Researcher: The target is L-rhamnose mutarotase from Bacillales: MSTTRTIGFKIAKLYPDQVKHYEQLHNEIPELNKKYMQEAGIISLRIFRDGVGLFMVVEADSMFEAPERFVDPVVEERWQQLTGACFSEMWVDANEIYAFTRRED

The starting minibinder is: DPEAIRRRVRELIQRSIRQAYRRYRNGEGTYEELSRRAVRRFRRELRRRFGRAGFSDAEERAYIRAFRREIFISFMM

Predicted starting complex, target first:
Amino acid sequence: MSTTRTIGFKIAKLYPDQVKHYEQLHNEIPELNKKYMQEAGIISLRIFRDGVGLFMVVEADSMFEAPERFVDPVVEERWQQLTGACFSEMWVDANEIYAFTRRED
Amino acid sequence: DPEAIRRRVRELIQRSIRQAYRRYRNGEGTYEELSRRAVRRFRRELRRRFGRAGFSDAEERAYIRAFRREIFISFMM
């Protein structure tokens, strides 16, 4: 069975005094932002933290066609103001060097 | 070499996202304005660097879809 799912891995870093703030914002993430994730073709997104390091795993539908204007400007601007100041290093891709997937008959 | 092309496109995506994110973080425009500009610039660079010999129209559209998703993730997460 063929799939259009893609897997990505991203790394970022937070300022030390912004760690709790960043986590709290995501614990209270607006429902509208969750809707926007789905509209971007995201199947699942997880963010892990160790110290100041952030690690994101994203599964997405590579064939999904997102609308050009799918983010409410007011919601987006407020979210960016609150989260944008937290990063000492923005999200960047990491290379996948190994993958194992169990086969099913 | 198709694999080398894909690798170069991914590198272009990363550089383009970094540039667009910096402008967005600095408040130089809305998500819509900056994403539209970034997509337009990215499409122009794709065509300039890889042209007709690099990939089909369908492949270009797929790269644009990927680029838009990367903008969303970088700007909103």

Where does it sit?

Modeller: Its third helix lies against the target's hydrophobic M37, I42, M56 and V58. Its first helix reaches target M90, and its second approaches target E76. All structures and binding outcomes here are computed predictions, not laboratory measurements.

Researcher: What happens with R65K, E70M, F72I and M77K?

Modeller: This design is predicted to bind much more weakly, so the start remains the incumbent. No reliable pose emerges. Shrinking F72 and putting charge where M77 meets target M37, L45 and M56 could disrupt hydrophobic packing, but no change is isolated.

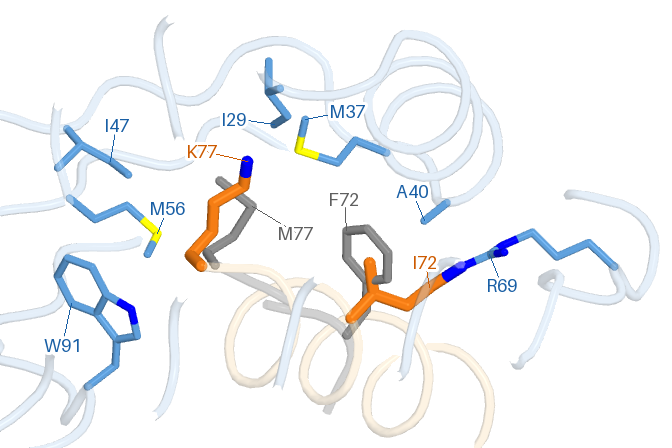
M77K and F72I near target M37, A40 and M56, with old side chains gray, new ones orange and target residues blue. In every panel, a dashed line is a polar contact in that particular model; the description keeps to bonds found in a majority of the models.

Researcher: And I17V, Y31E, R65F and R69H?

Modeller: Predicted binding is far weaker, and the binder's placement is uncertain. Originally Y31 rests on target V71 and E76, while binder R65 and R69 hydrogen-bond to the target's S62 and D61 backbone. Which change matters is unresolved.

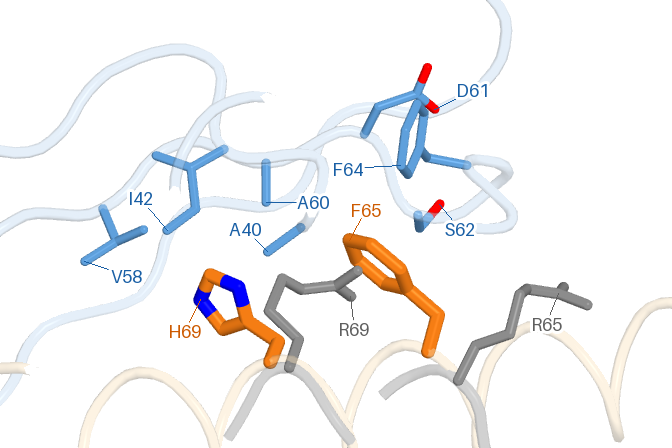
R65F and R69H near target A60, D61 and S62.

Researcher: What about E70A alone?

Modeller: It is predicted to bind about as tightly as the incumbent. Alanine gives up a salt bridge to target K10 but also removes a negative charge near target D93, so the effects may cancel.

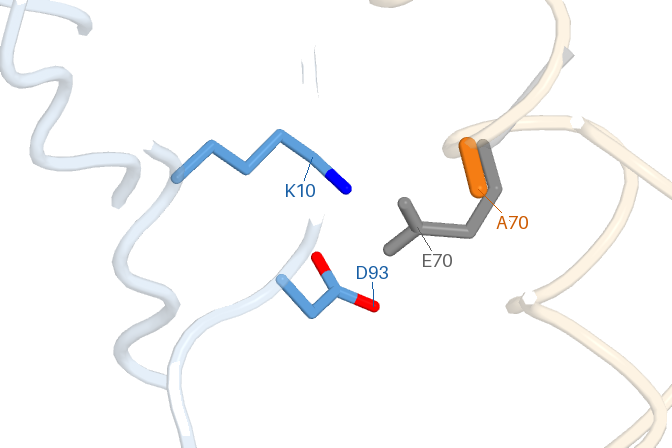
E70A near target K10 and D93.

Researcher: How does R18F fare?

Modeller: Predicted binding is essentially unchanged. The ring leans on target M90 as arginine does, apparently offering no advantage.

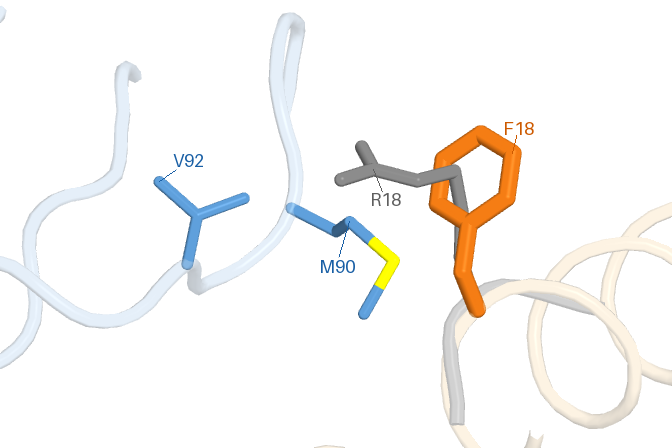
R18F near target M90 and V92.

Researcher: Suppose we combine R65Q and M77S.

Modeller: The prediction stays level. Glutamine trades the salt bridge with target E65 for a hydrogen bond to target A66's backbone. Serine leaves methionine's hydrophobic pocket but touches target W91, and its backbone bonds to target H26 as well as Y22, perhaps compensating.

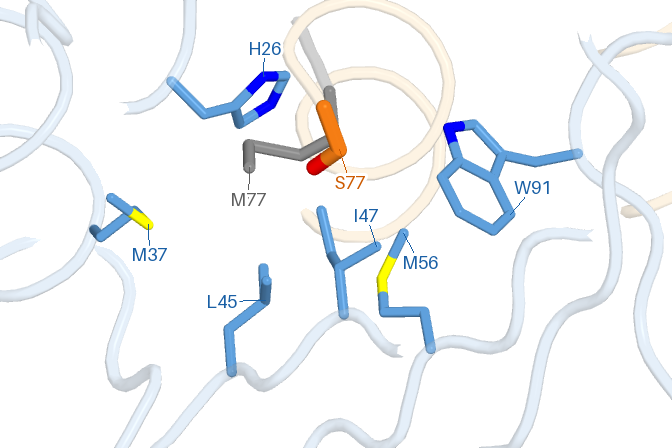
M77S near target H26, M37, M56 and W91.

Researcher: What do E32D and R36E do?

Modeller: Expected binding hardly moves. The shorter aspartate loses the salt bridge to target R69, while replacing binder R36 removes a positive charge near that same arginine, possibly offsetting the loss.

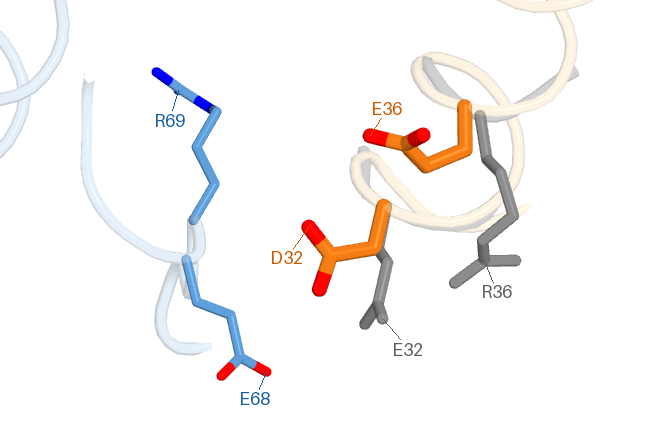
E32D and R36E near target E68 and R69.

Researcher: And Y31E with E70V?

Modeller: The pair is predicted to bind more weakly. Glutamate gains a salt bridge to target R69, but replaces a ring lying on target V71 and E76 with a charge that repels E76. Valine loses the bridge to target K10, but so does the harmless E70A, making Y31E the likelier cause.

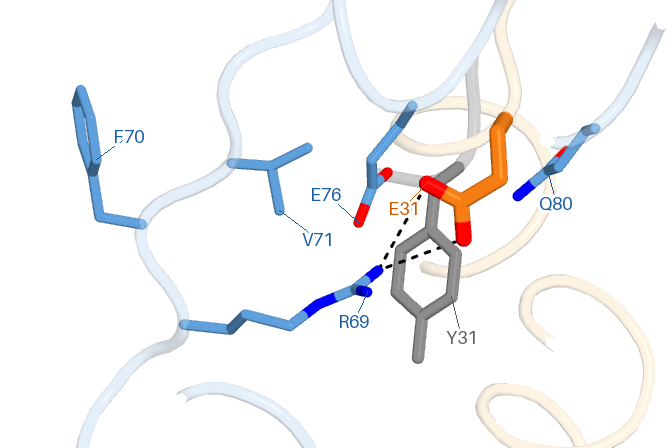
Y31E near target R69, V71 and E76.

Researcher: What about R65Q with E70Q?

Modeller: Binding is predicted to be similar. Hydrogen bonds to target K10 and the A66 backbone replace the salt bridges to target K10 and E65, suggesting those charge pairs are dispensable.

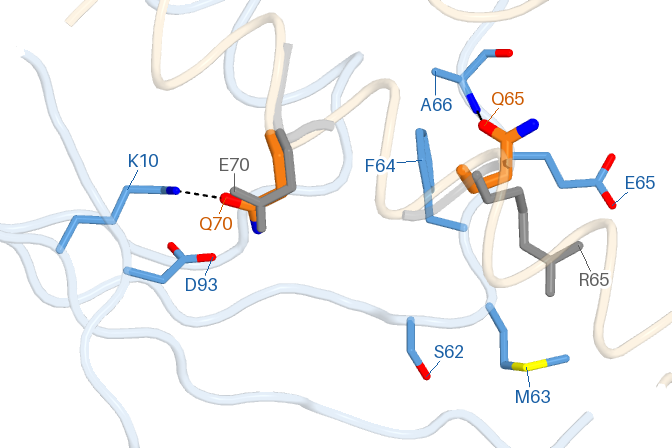
R65Q and E70Q near target K10, E65 and A66.

Researcher: Take R18D, Y21I, R36K and M76N together.

Modeller: Predicted binding holds steady, so the start is still the incumbent. The pose shifts: aspartate leaves target M90, isoleucine stays on it, and lysine has no lasting contact. Asparagine exchanges packing on target W79 for a hydrogen bond to Q80, keeping the backbone bond to W79.

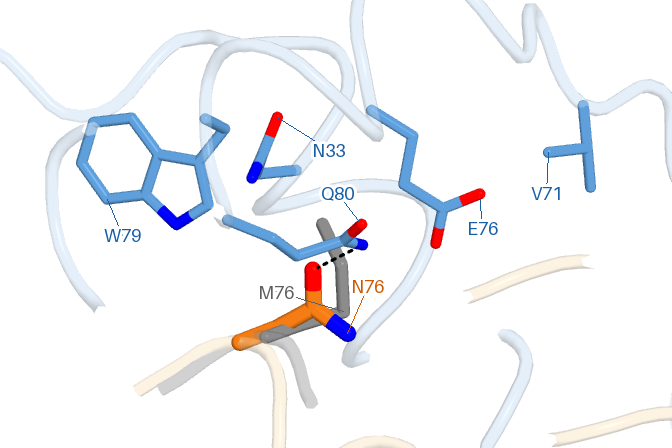
M76N near target W79 and Q80.

Researcher: How about Y24H and E32R?

Modeller: This design is predicted to bind more tightly and becomes the incumbent. Histidine hydrogen-bonds to target E77 and Q80, where tyrosine bonds to E76. Position 32 abandons target R69: its arginine pairs with target E76, lies against P73 and bonds to the V71 backbone. Both plausibly suit this acidic, polar surface, though their contributions cannot be separated.

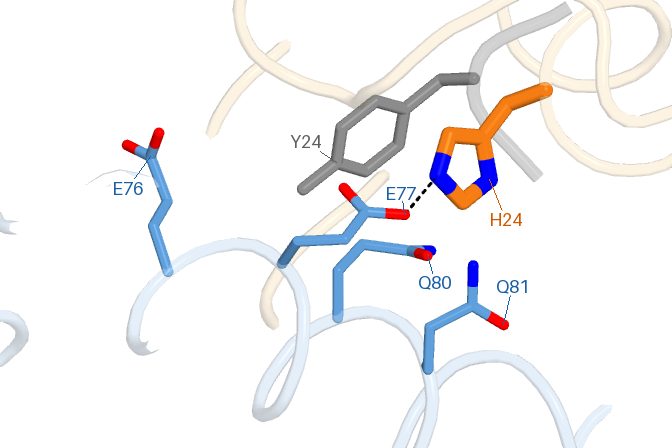
Y24H near target E76, E77, Q80 and Q81.

Researcher: What does Y21W do on that background?

Modeller: Tighter binding is predicted, and the change is carried forward. Tyrosine packs on target M90, whereas tryptophan spans M90 and F87. The larger ring probably buries more of this hydrophobic patch.

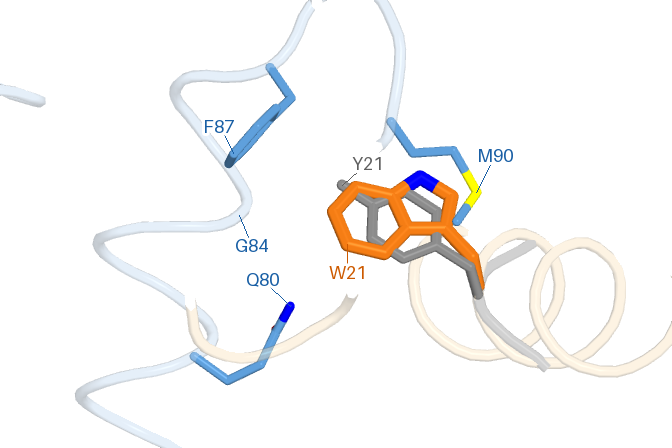
Y21W near target F87 and M90.

Researcher: And R10D, W21Y, R32P and I73Q?

Modeller: Together they are predicted to bind more weakly. Aspartate drops a hydrogen bond to target N95, tyrosine loses target F87, and proline forfeits the bridge to target E76. Glutamine puts a polar group beside target M56 and V58 and loses I42. Reversing Y21W probably costs something, but the others may too.

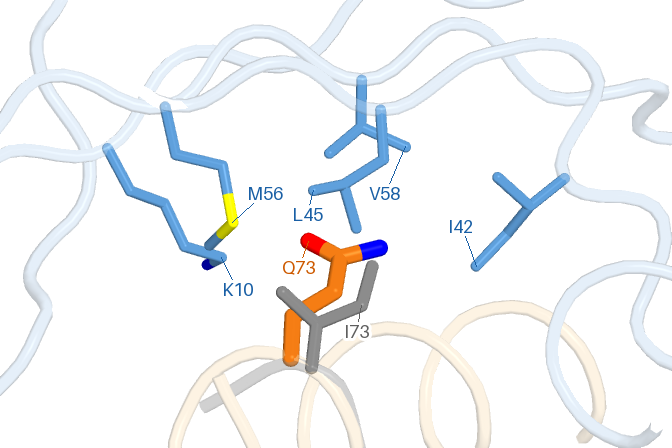
I73Q near target I42, M56 and V58.

Researcher: What about R69L, S74V, M76T and M77S?

Modeller: The design is predicted to bind more tightly, making it the new incumbent. Leucine rests on target A40 instead of hydrogen-bonding to its backbone, and valine packs on target W91, which S74 only grazes. Threonine meets target M37 and keeps the backbone bond to W79. S77 leaves methionine's pocket for target W91, retaining backbone bonds to Y22 and H26. Compact side chains may seat this helix end better, but the credit belongs to the group.

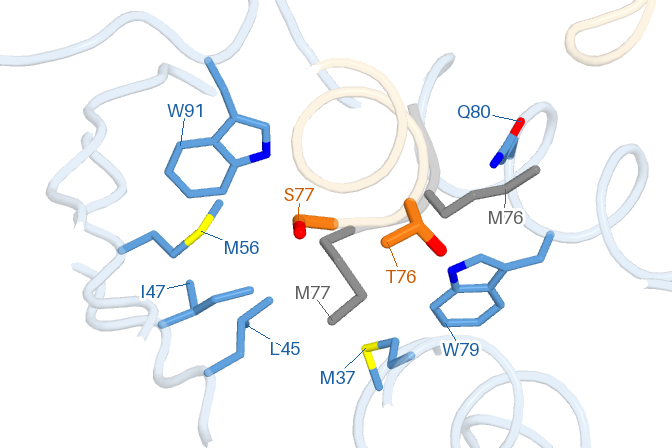
M77S and M76T near target M37, W79 and W91.

Researcher: How do R18K and Y31H fare?

Modeller: Predicted binding weakens. Lysine still touches target M90, and histidine keeps tyrosine's packing on target E76 and Q80 while adding a hydrogen bond to E76. The contacts don't explain the decline, although position 18's earlier tolerance points toward Y31H.

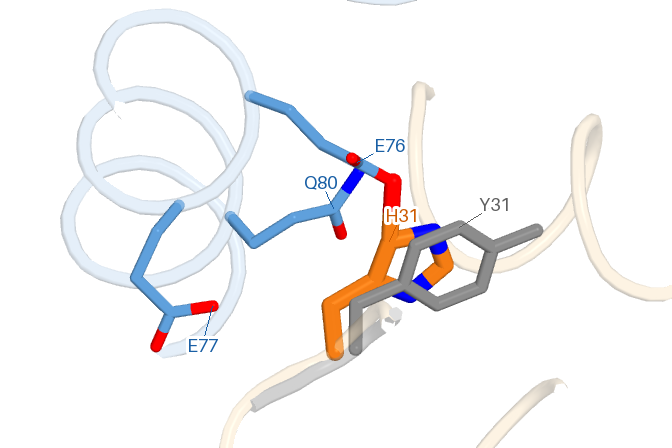
Y31H near target E76, E77 and Q80.

Researcher: And R41Q?

Modeller: It leaves predicted binding much the same. Neither side chain at this second-helix position holds a target contact.

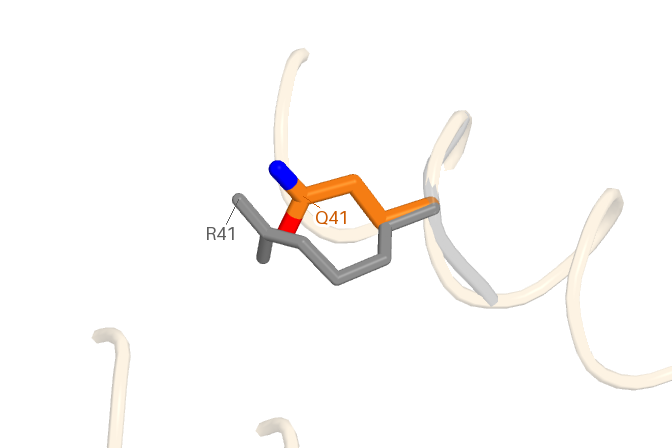
R41Q, with no target residue close enough to draw.

Researcher: What about R37E?

Modeller: No real difference in binding is predicted. This position also stays clear of the target, which probably explains why reversing its charge is tolerated.

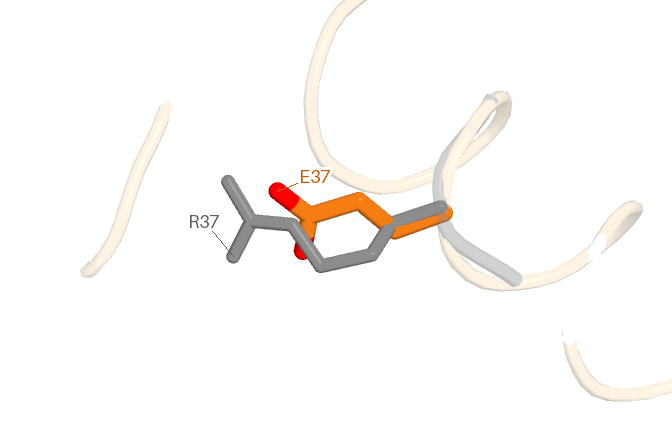
R37E, with no target residue near enough to show.

Researcher: Suppose we make R68L and V74F.

Modeller: That design is predicted to bind far more weakly. Position 68 has no stable target contact either way. Phenylalanine extends beyond target W91 onto M90, while binder R18 loses M90 and binder W21 and R25 lose target F87. The ring may crowd the first helix away, though R68L could contribute.

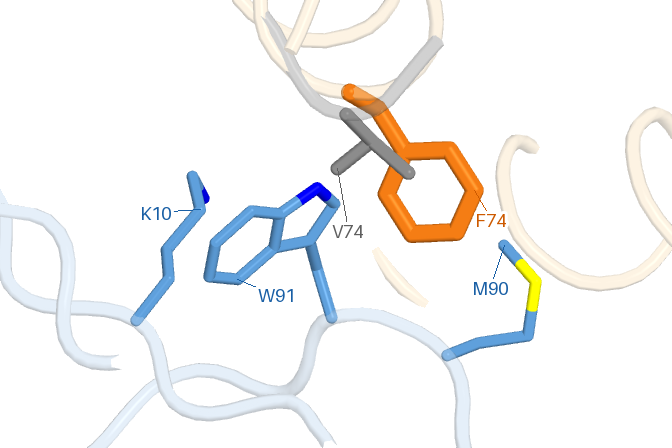
V74F near target M90 and W91.

Researcher: And P2A with R65A?

Modeller: Predicted binding is comparable to the incumbent's. Position 2 lies outside the interface, and alanine at 65 gives up most of arginine's contact with target M63, which evidently contributes little.

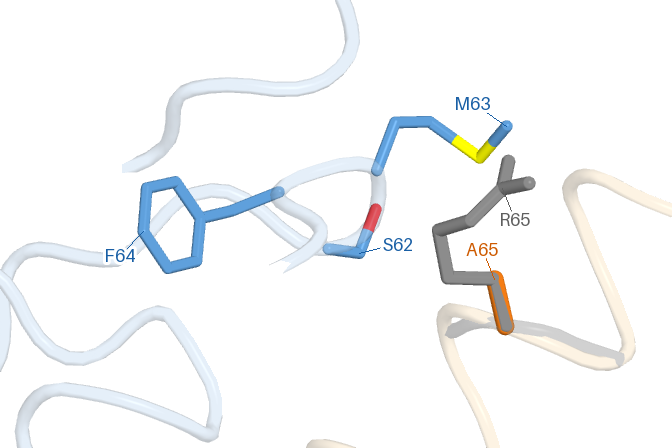
R65A near target S62, M63 and F64.

Researcher: What happens with L69V and F75I?

Modeller: Much weaker binding is predicted. Valine loses leucine's contact with target A40. Isoleucine keeps target Q80 and adds E76 and W79, yet binder W21 and R18 again lose target F87 and M90. Two beta-branched replacements may disturb how the third helix sits, but neither is tested alone.

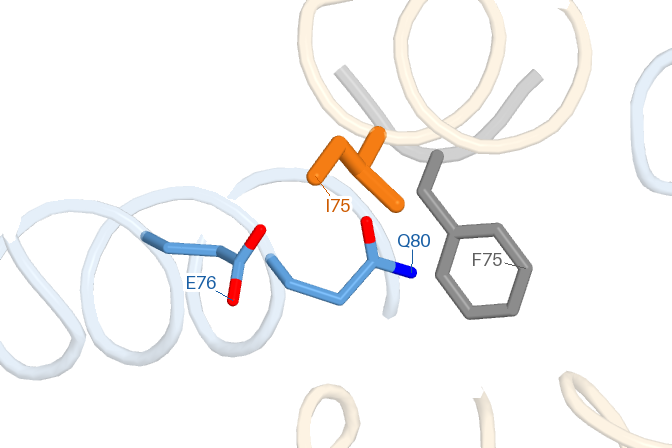
F75I near target E76 and Q80.

Researcher: Which design is best overall?

Modeller: The one carrying Y21W, Y24H, E32R, R69L, S74V, M76T and M77S, predicted with a confident interface to bind much more tightly than the start: DPEAIRRRVRELIQRSIRQAWRRHRNGEGTYRELSRRAVRRFRRELRRRFGRAGFSDAEERAYIRAFRLEIFIVFTS

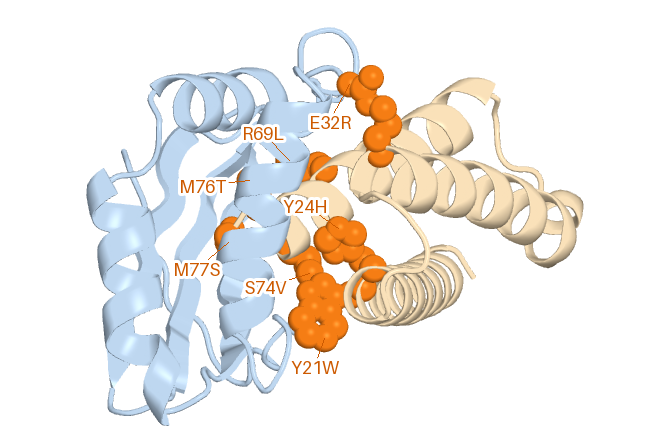
The final complex, with the target pale blue, the binder pale orange and changed side chains as orange spheres.

Researcher: What does this target want from a binder?

Modeller: The predictions favor a large aromatic at binder position 21, spanning target F87 and M90, the only gain traced to a single change. Along the target's E76–Q81 helix, they favor tyrosine at 31, with histidine at 24 and arginine at 32 as a pair.

On the binder's third helix, they favor hydrophobic F72 and I73 against the target's M37, I42, M56 and V58, alongside L69 and F75. Compact V74, T76 and S77 fit near target W79 and W91, with the last two providing backbone hydrogen bonds. Binder positions 18, 37, 41, 65 and 70 look tolerant.

They argue against an acid at 31, bulk at 74, and L69V with F75I, though all that evidence comes from combined changes. An added contact is a poor trade if the first helix loses its hold on target F87 and M90.